Fitting a nanobody to a UPF0102 protein

The target is DBY24_06620, a UPF0102 protein from Bacteroidales, or possibly one domain of it. The site covers one face of a helix, along with nearby strands and loops.

Target sequence: MAKHNLLGVRGEEAAARFLMFRDYSILEQNWRVGHLEVDIIAQKRGLLIFVEVKTLADTNVILPEEHVDEEKREHLIKAAEAYLKIKNLDQQVRFDIISVTGSEPPYEIRHIENAFEVPPTFVGR

Starting nanobody: EVQLVESGGGLVQTGDSLRLSCAASGSISSDGDVAWFRQAPGKQRELVARVKDDKNTYYADFAKVRFTISRDTAKQTVYLQMSSLRPEDTAVYYCAVLEREILYWGQGTQVTVSS

A model of the two together, with the target as the first chain:
Amino acid sequence: MAKHNLLGVRGEEAAARFLMFRDYSILEQNWRVGHLEVDIIAQKRGLLIFVEVKTLADTNVILPEEHVDEEKREHLIKAAEAYLKIKNLDQQVRFDIISVTGSEPPYEIRHIENAFEVPPTFVGR
Amino acid sequence: EVQLVESGGGLVQTGDSLRLSCAASGSISSDGDVAWFRQAPGKQRELVARVKDDKNTYYADFAKVRFTISRDTAKQTVYLQMSSLRPEDTAVYYCAVLEREILYWGQGTQVTVSS
Repeated sequence: MAKHNLLGVRGEEAAARFLMFRDYSILEQNWRVGHLEVDIIAQKRGLLIFVEVKTLADTNVILPEEHVDEEKREHLIKAAEAYLKIKNLDQQVRFDIISVTGSEPPYEIRHIENAFEVPPTFVGR
Repeated sequence: EVQLVESGGGLVQTGDSLRLSCAASGSISSDGDVAWFRQAPGKQRELVARVKDDKNTYYADFAKVRFTISRDTAKQTVYLQMSSLRPEDTAVYYCAVLEREILYWGQGTQVTVSS
């Protein structure tokens, strides 16, 4: 439990620092409302980015999966809609995945921009 | 295994200057982006300054006038020159390097500014 939780916490911090190196502003970390949660919410040039962070202790022969399943995708979309409504925002959104490999520095970071499309029924833009 | 080692922290008084250094304990290319972050007690880490290339620097608002980031590529060393220090600058300061998609950071150096 403690080691696995520590890996996730370190991975999320690594992802946040990576985004700050790439000119993103971090708006929220571990944002929650009800049962909805988002690992990182960031902003760049008016674009609002909802980030799912995936962490692995190391990279083996098989690379980390860079996709989210349908349930997680729906969860993130609902979270984004909630965030926009709560914050009274009308910004264009994007959903990203950041994979963090490593249990200690240095970390290997893979950033998948626009990991899935915003559905046509999405209330935000 | 390559490590970044920060040094130059310490206890100083309001108004003092301090220069932090960050050196690689191994061979790290000077092509990477370099940054200083800080973390005050009970707060999240925040970006202080970042250098991309030789000329693209960024400073947080609190640092724009008082702090200068620089690097000496020959020595693989990054510096943070801090002046007009204030108690709210008290924090652990961390050096970080992003080389391609490999992110390095060190253990930090404590800066304490007394009133």

Numbering runs sequentially along each chain, without an antibody scheme. Every structure and outcome here comes from computation, and none is measured.

At the start, binder D33, A35, F37, R50, A96, L98 and L103 surround the target's helix residue F21, while the CDR3 loop pairs its backbone with a target strand. Each design makes swaps in the best sequence so far, the incumbent, and only an improvement replaces it.

Problem: Does the variant with R50→F and V97→W bind less well than the incumbent?

Solution: Yes, predicted binding is weaker. In CDR2, R50 packs against target F21, hydrogen-bonds to the M20 backbone and forms a salt bridge with D23. Phenylalanine only grazes target M20 and D23, and CDR3 position 97 hardly reaches F21 before or after. Either swap could be responsible.

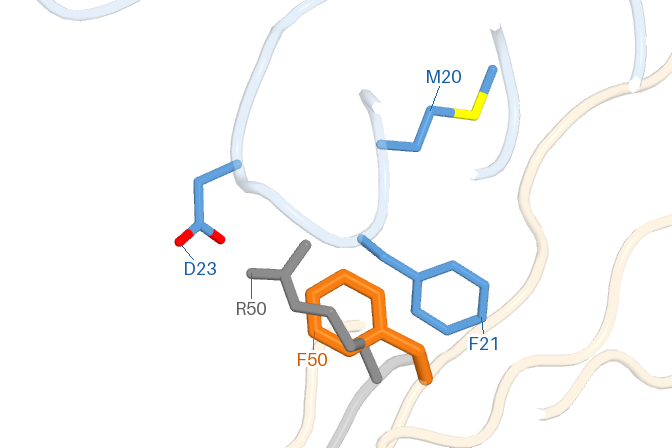
R50→F beside target M20, F21 and D23, with the old side chain gray, the new one orange and target residues blue. Here and below, any dashes link polar atoms that lie close in one sampled model; a bond that most other predictions lack is treated as absent in the text.

Problem: Would D33→I with Y104→I be worth keeping?

Solution: No, predicted binding declines sharply. D33 in CDR1 rests on target F21, and Y104 in CDR3 on target P106. The variant cannot be placed reliably, so there are no new contacts to explain the loss.

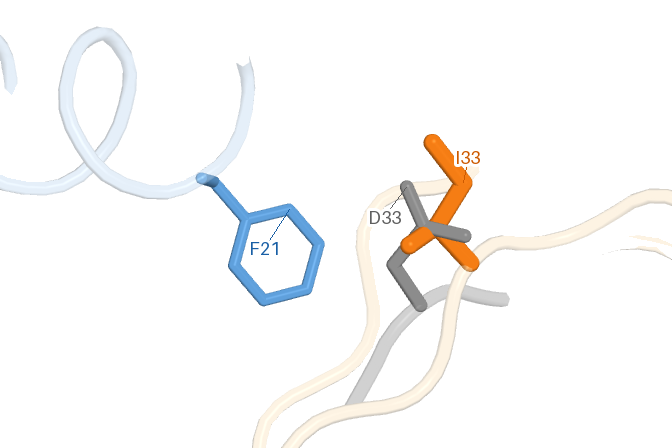
D33→I beside target F21.

Problem: Would L98→Y with I102→L make a stronger or a weaker candidate?

Solution: Far weaker, the prediction suggests. In CDR3, L98 lies against target F18 and F21, and I102 against target P106 and E108. The new shapes may fit poorly, but no dependable complex emerges to show how.

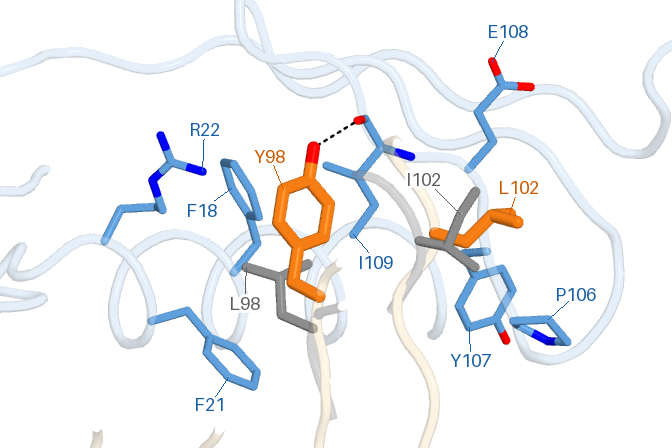
L98→Y and I102→L near target F18, F21, P106 and E108.

Problem: Do Y58→K and E101→N leave binding intact?

Solution: Yes, and they improve predicted binding, so both join the incumbent. In CDR2, K58 brushes target D23, where tyrosine has no steady contact. CDR3 position 101 keeps its backbone hydrogen bond with target I109, while binder K52 loses its salt bridge to D23. A more positive binder may suit the site's acidic residues, but the contacts do not explain the gain or single out either swap.

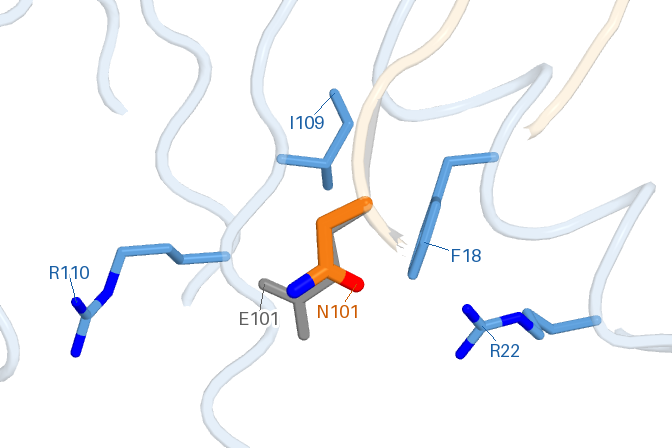
E101→N near target F18, R22, I109 and R110.

Problem: Does L103→Y impair binding?

Solution: Yes, predicted binding is badly impaired. L103 in CDR3 touches target A14 and F21 while its backbone bonds to target Y107, linking helix and strand. With tyrosine, the binder finds no convincing placement, perhaps because the ring is too large for that space.

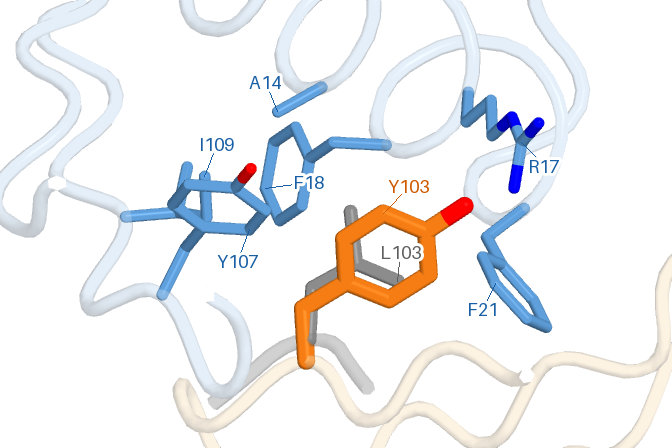
L103→Y among target A14, F18, F21 and Y107.

Problem: What happens to binding with L98→E and I102→L?

Solution: It is predicted to go down. E98 still touches target F18 and F21 and adds a salt bridge with R22, while L102 keeps target E108 but loses P106. Target R22 also trades a hydrogen bond with binder R100 for one with N101. A charge against aromatic rings, the lost proline contact, or both may outweigh the new bridge.

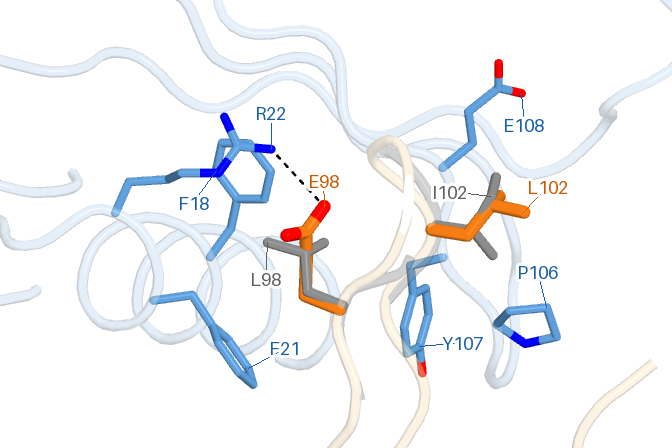
L98→E and I102→L near target F18, F21, R22, P106 and E108.

Problem: Does the A96→L variant bind less well than the incumbent?

Solution: No, it is predicted to bind better and becomes the incumbent. At the base of CDR3, alanine reaches only target F21, whereas leucine also reaches R17. Binder L103 gains contact with target F18, although binder F37 and R50 come off F21 and R100 loses its bond to R22. The larger hydrophobic side chain probably fills spare room against the helix.

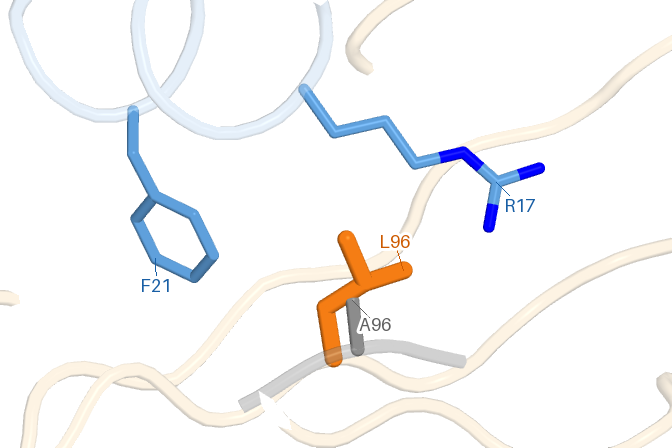
A96→L beside target R17 and F21.

Problem: Would L98→Y alone be worth keeping?

Solution: No, computed binding declines. Tyrosine keeps leucine's contacts with target F18 and F21 but loses R22. A flat ring with a polar tip may match this aromatic patch less well than leucine does.

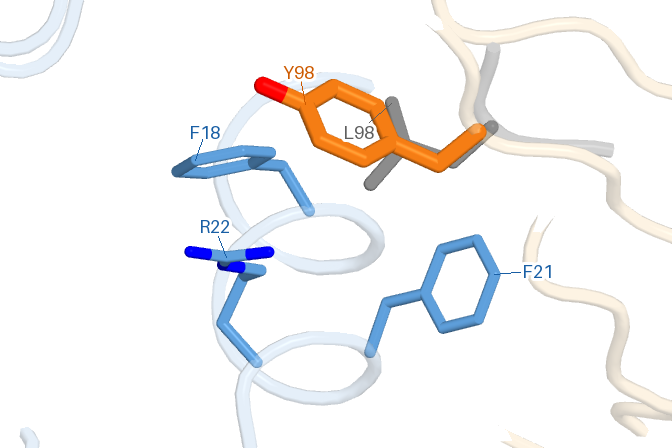
L98→Y beside target F18, F21 and R22.

Problem: Would L103→P make a stronger or a weaker candidate?

Solution: Much weaker in the prediction, with no trustworthy bound arrangement. Leucine contacts target A14, F18 and F21 and pairs its backbone with Y107. Proline is shorter, lacks a backbone NH and constrains the chain, so it plausibly disrupts both packing and pairing.

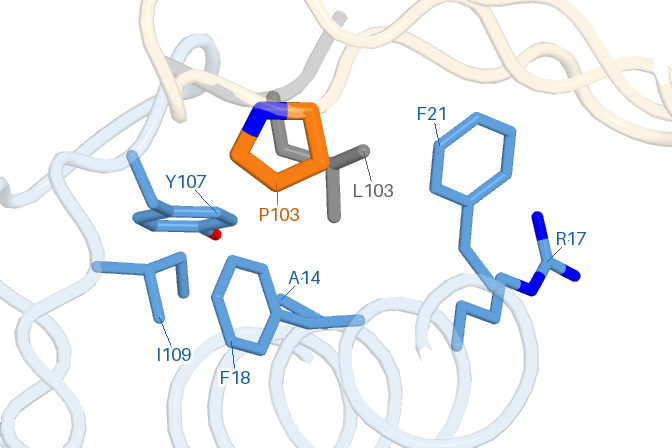
L103→P among target A14, F18, F21 and Y107.

Problem: Do A35→S and L103→N leave binding intact?

Solution: No, modelled binding suffers severely, and the binder's position becomes uncertain. A35 in CDR1 and L103 both give target F21 a nonpolar neighbour. Burying polar groups there is probably costly, though the two effects cannot be separated.

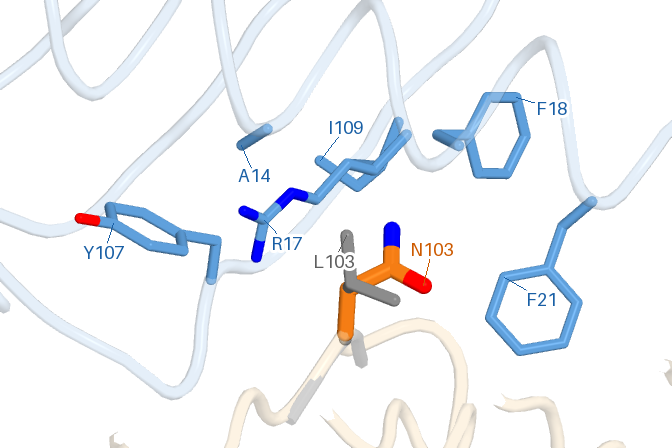
L103→N laid onto the earlier design's pose, near target A14, F18, F21 and Y107.

Problem: Does N101→I impair binding?

Solution: No, predicted binding is about the same, so N101 stays. Isoleucine keeps the backbone bond with target I109 and adds packing against E108 and R110. Meanwhile, target R22 loses its salt bridge with binder D33 and its contact with L98, which may offset the additions.

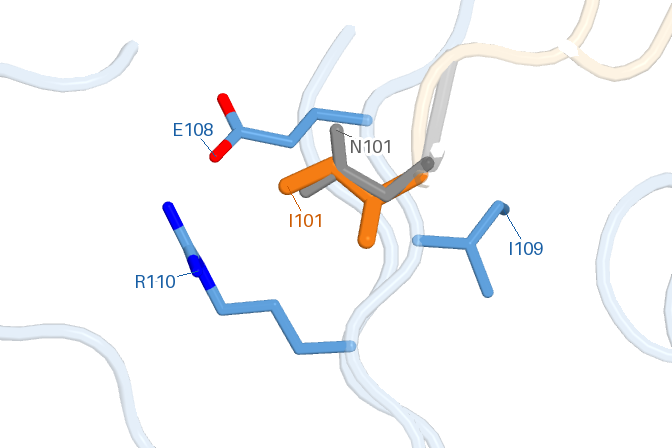
N101→I beside target E108, I109 and R110.

Problem: What happens to binding with N101→V?

Solution: It is expected to stay put, and the swap is dropped. The backbone bond with target I109 again survives. Binder D33 and L98 lose target R22, while R100 regains its bond to R22 and R50 its contact with target F21. Position 101 seems to work mainly through its backbone.

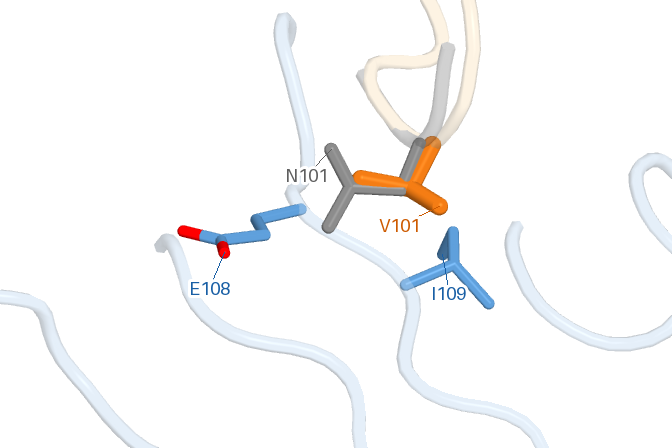
N101→V beside target E108 and I109.

Problem: Does the R100→G variant bind less well than the incumbent?

Solution: No, it is predicted to bind better and takes over. This CDR3 arginine only skims target R22, whereas glycine bonds to it through the backbone. Framework Q39 and R45 gain contacts with target R17, and binder R50 with F21, though binder D33 loses its bridge to R22 and L103 its contact with F18. Glycine may let the loop settle, or relieve repulsion between the two arginines.

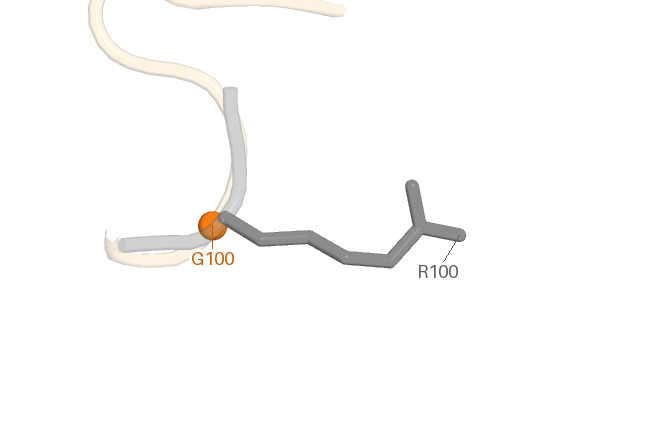
R100→G, with no target residue close enough to be drawn.

Problem: Would L103→I be worth keeping?

Solution: No, predicted binding declines. Isoleucine preserves the backbone bond with target Y107, but its packing shifts from target A14 and F21 to R17, F18, Y107 and I109. Binder F37, Q39 and R45 all lose contacts with R17. Branching closer to the backbone appears enough to disturb the fit.

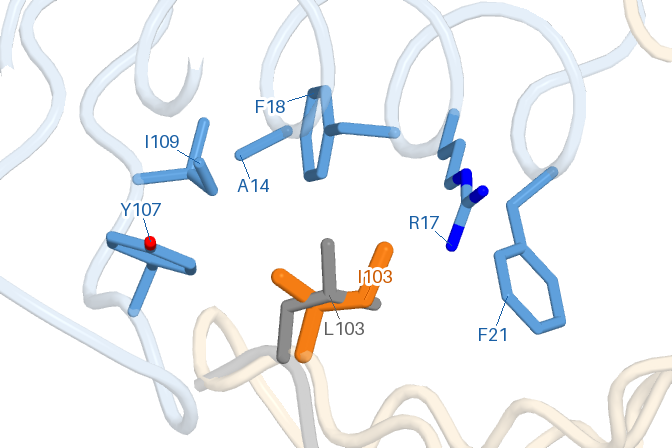
L103→I among target A14, R17, F18, F21, Y107 and I109.

Problem: Would R50→N make a stronger or a weaker candidate?

Solution: Neither; it is computed to be about equivalent, so R50 stays. Asparagine gives up the salt bridge with target D23 and nearly all contact with F21. Binder K52 takes over the hydrogen bond to the F21 backbone, perhaps compensating. The lost bridge alone may therefore not explain the earlier R50→F and V97→W result.

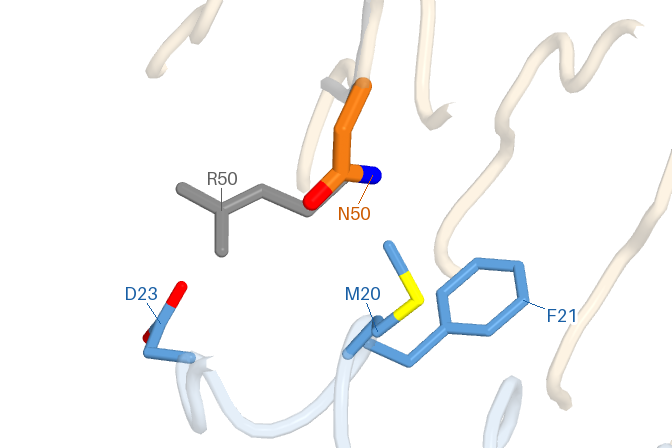
R50→N beside target M20, F21 and D23.

Problem: Does L98→T leave binding intact?

Solution: No, it greatly impairs predicted binding. Threonine keeps target F21 but loses F18. Binder L103 also comes off F21 and Q39 loses its bond to target R17, although R45 gains contact with target E13. Threonine is probably too short and polar to cover both rings.

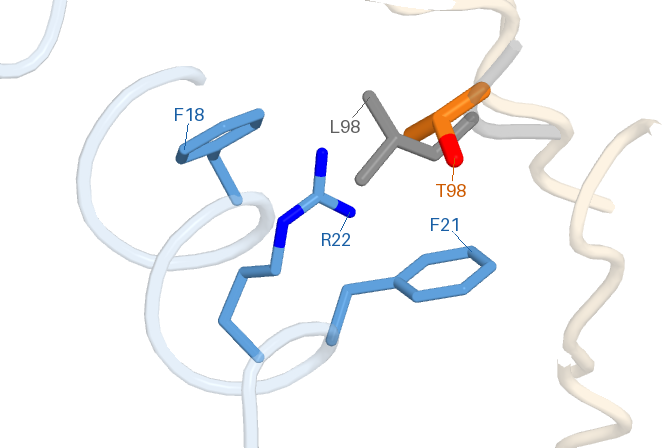
L98→T beside target F18, F21 and R22.

The best design carries Y58→K, A96→L, R100→G and E101→N. It is predicted to bind far better than the start, with a confidently modelled interface.

Final nanobody: EVQLVESGGGLVQTGDSLRLSCAASGSISSDGDVAWFRQAPGKQRELVARVKDDKNTKYADFAKVRFTISRDTAKQTVYLQMSSLRPEDTAVYYCLVLEGNILYWGQGTQVTVSS

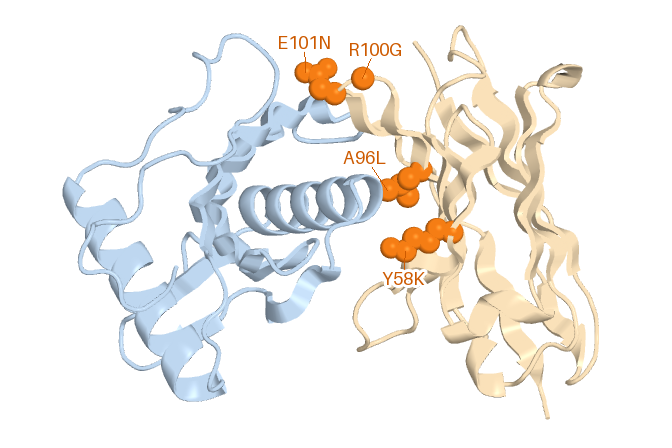
The final complex, with the target pale blue, the binder pale orange and side chains that differ from the start as orange spheres.

The predictions favor a close hydrophobic fit around target F21, built on three binder leucines. L96 spans target R17 and F21, L98 covers F18 and F21, and L103 meets A14 and F21. Framework F37 and W105 extend that surface, while the backbones of binder 101 and 103 pair with target I109 and Y107.

Around this core, they favor glycine at binder position 100, and K58 with N101, a gain seen only as a pair. Position 101 also accepts isoleucine or valine, and position 50 accepts asparagine. They argue against tyrosine or threonine at 98, and against tyrosine, proline or even isoleucine at 103. Glutamate at 98 and asparagine at 103 look unfavorable too, though each appears only alongside another swap.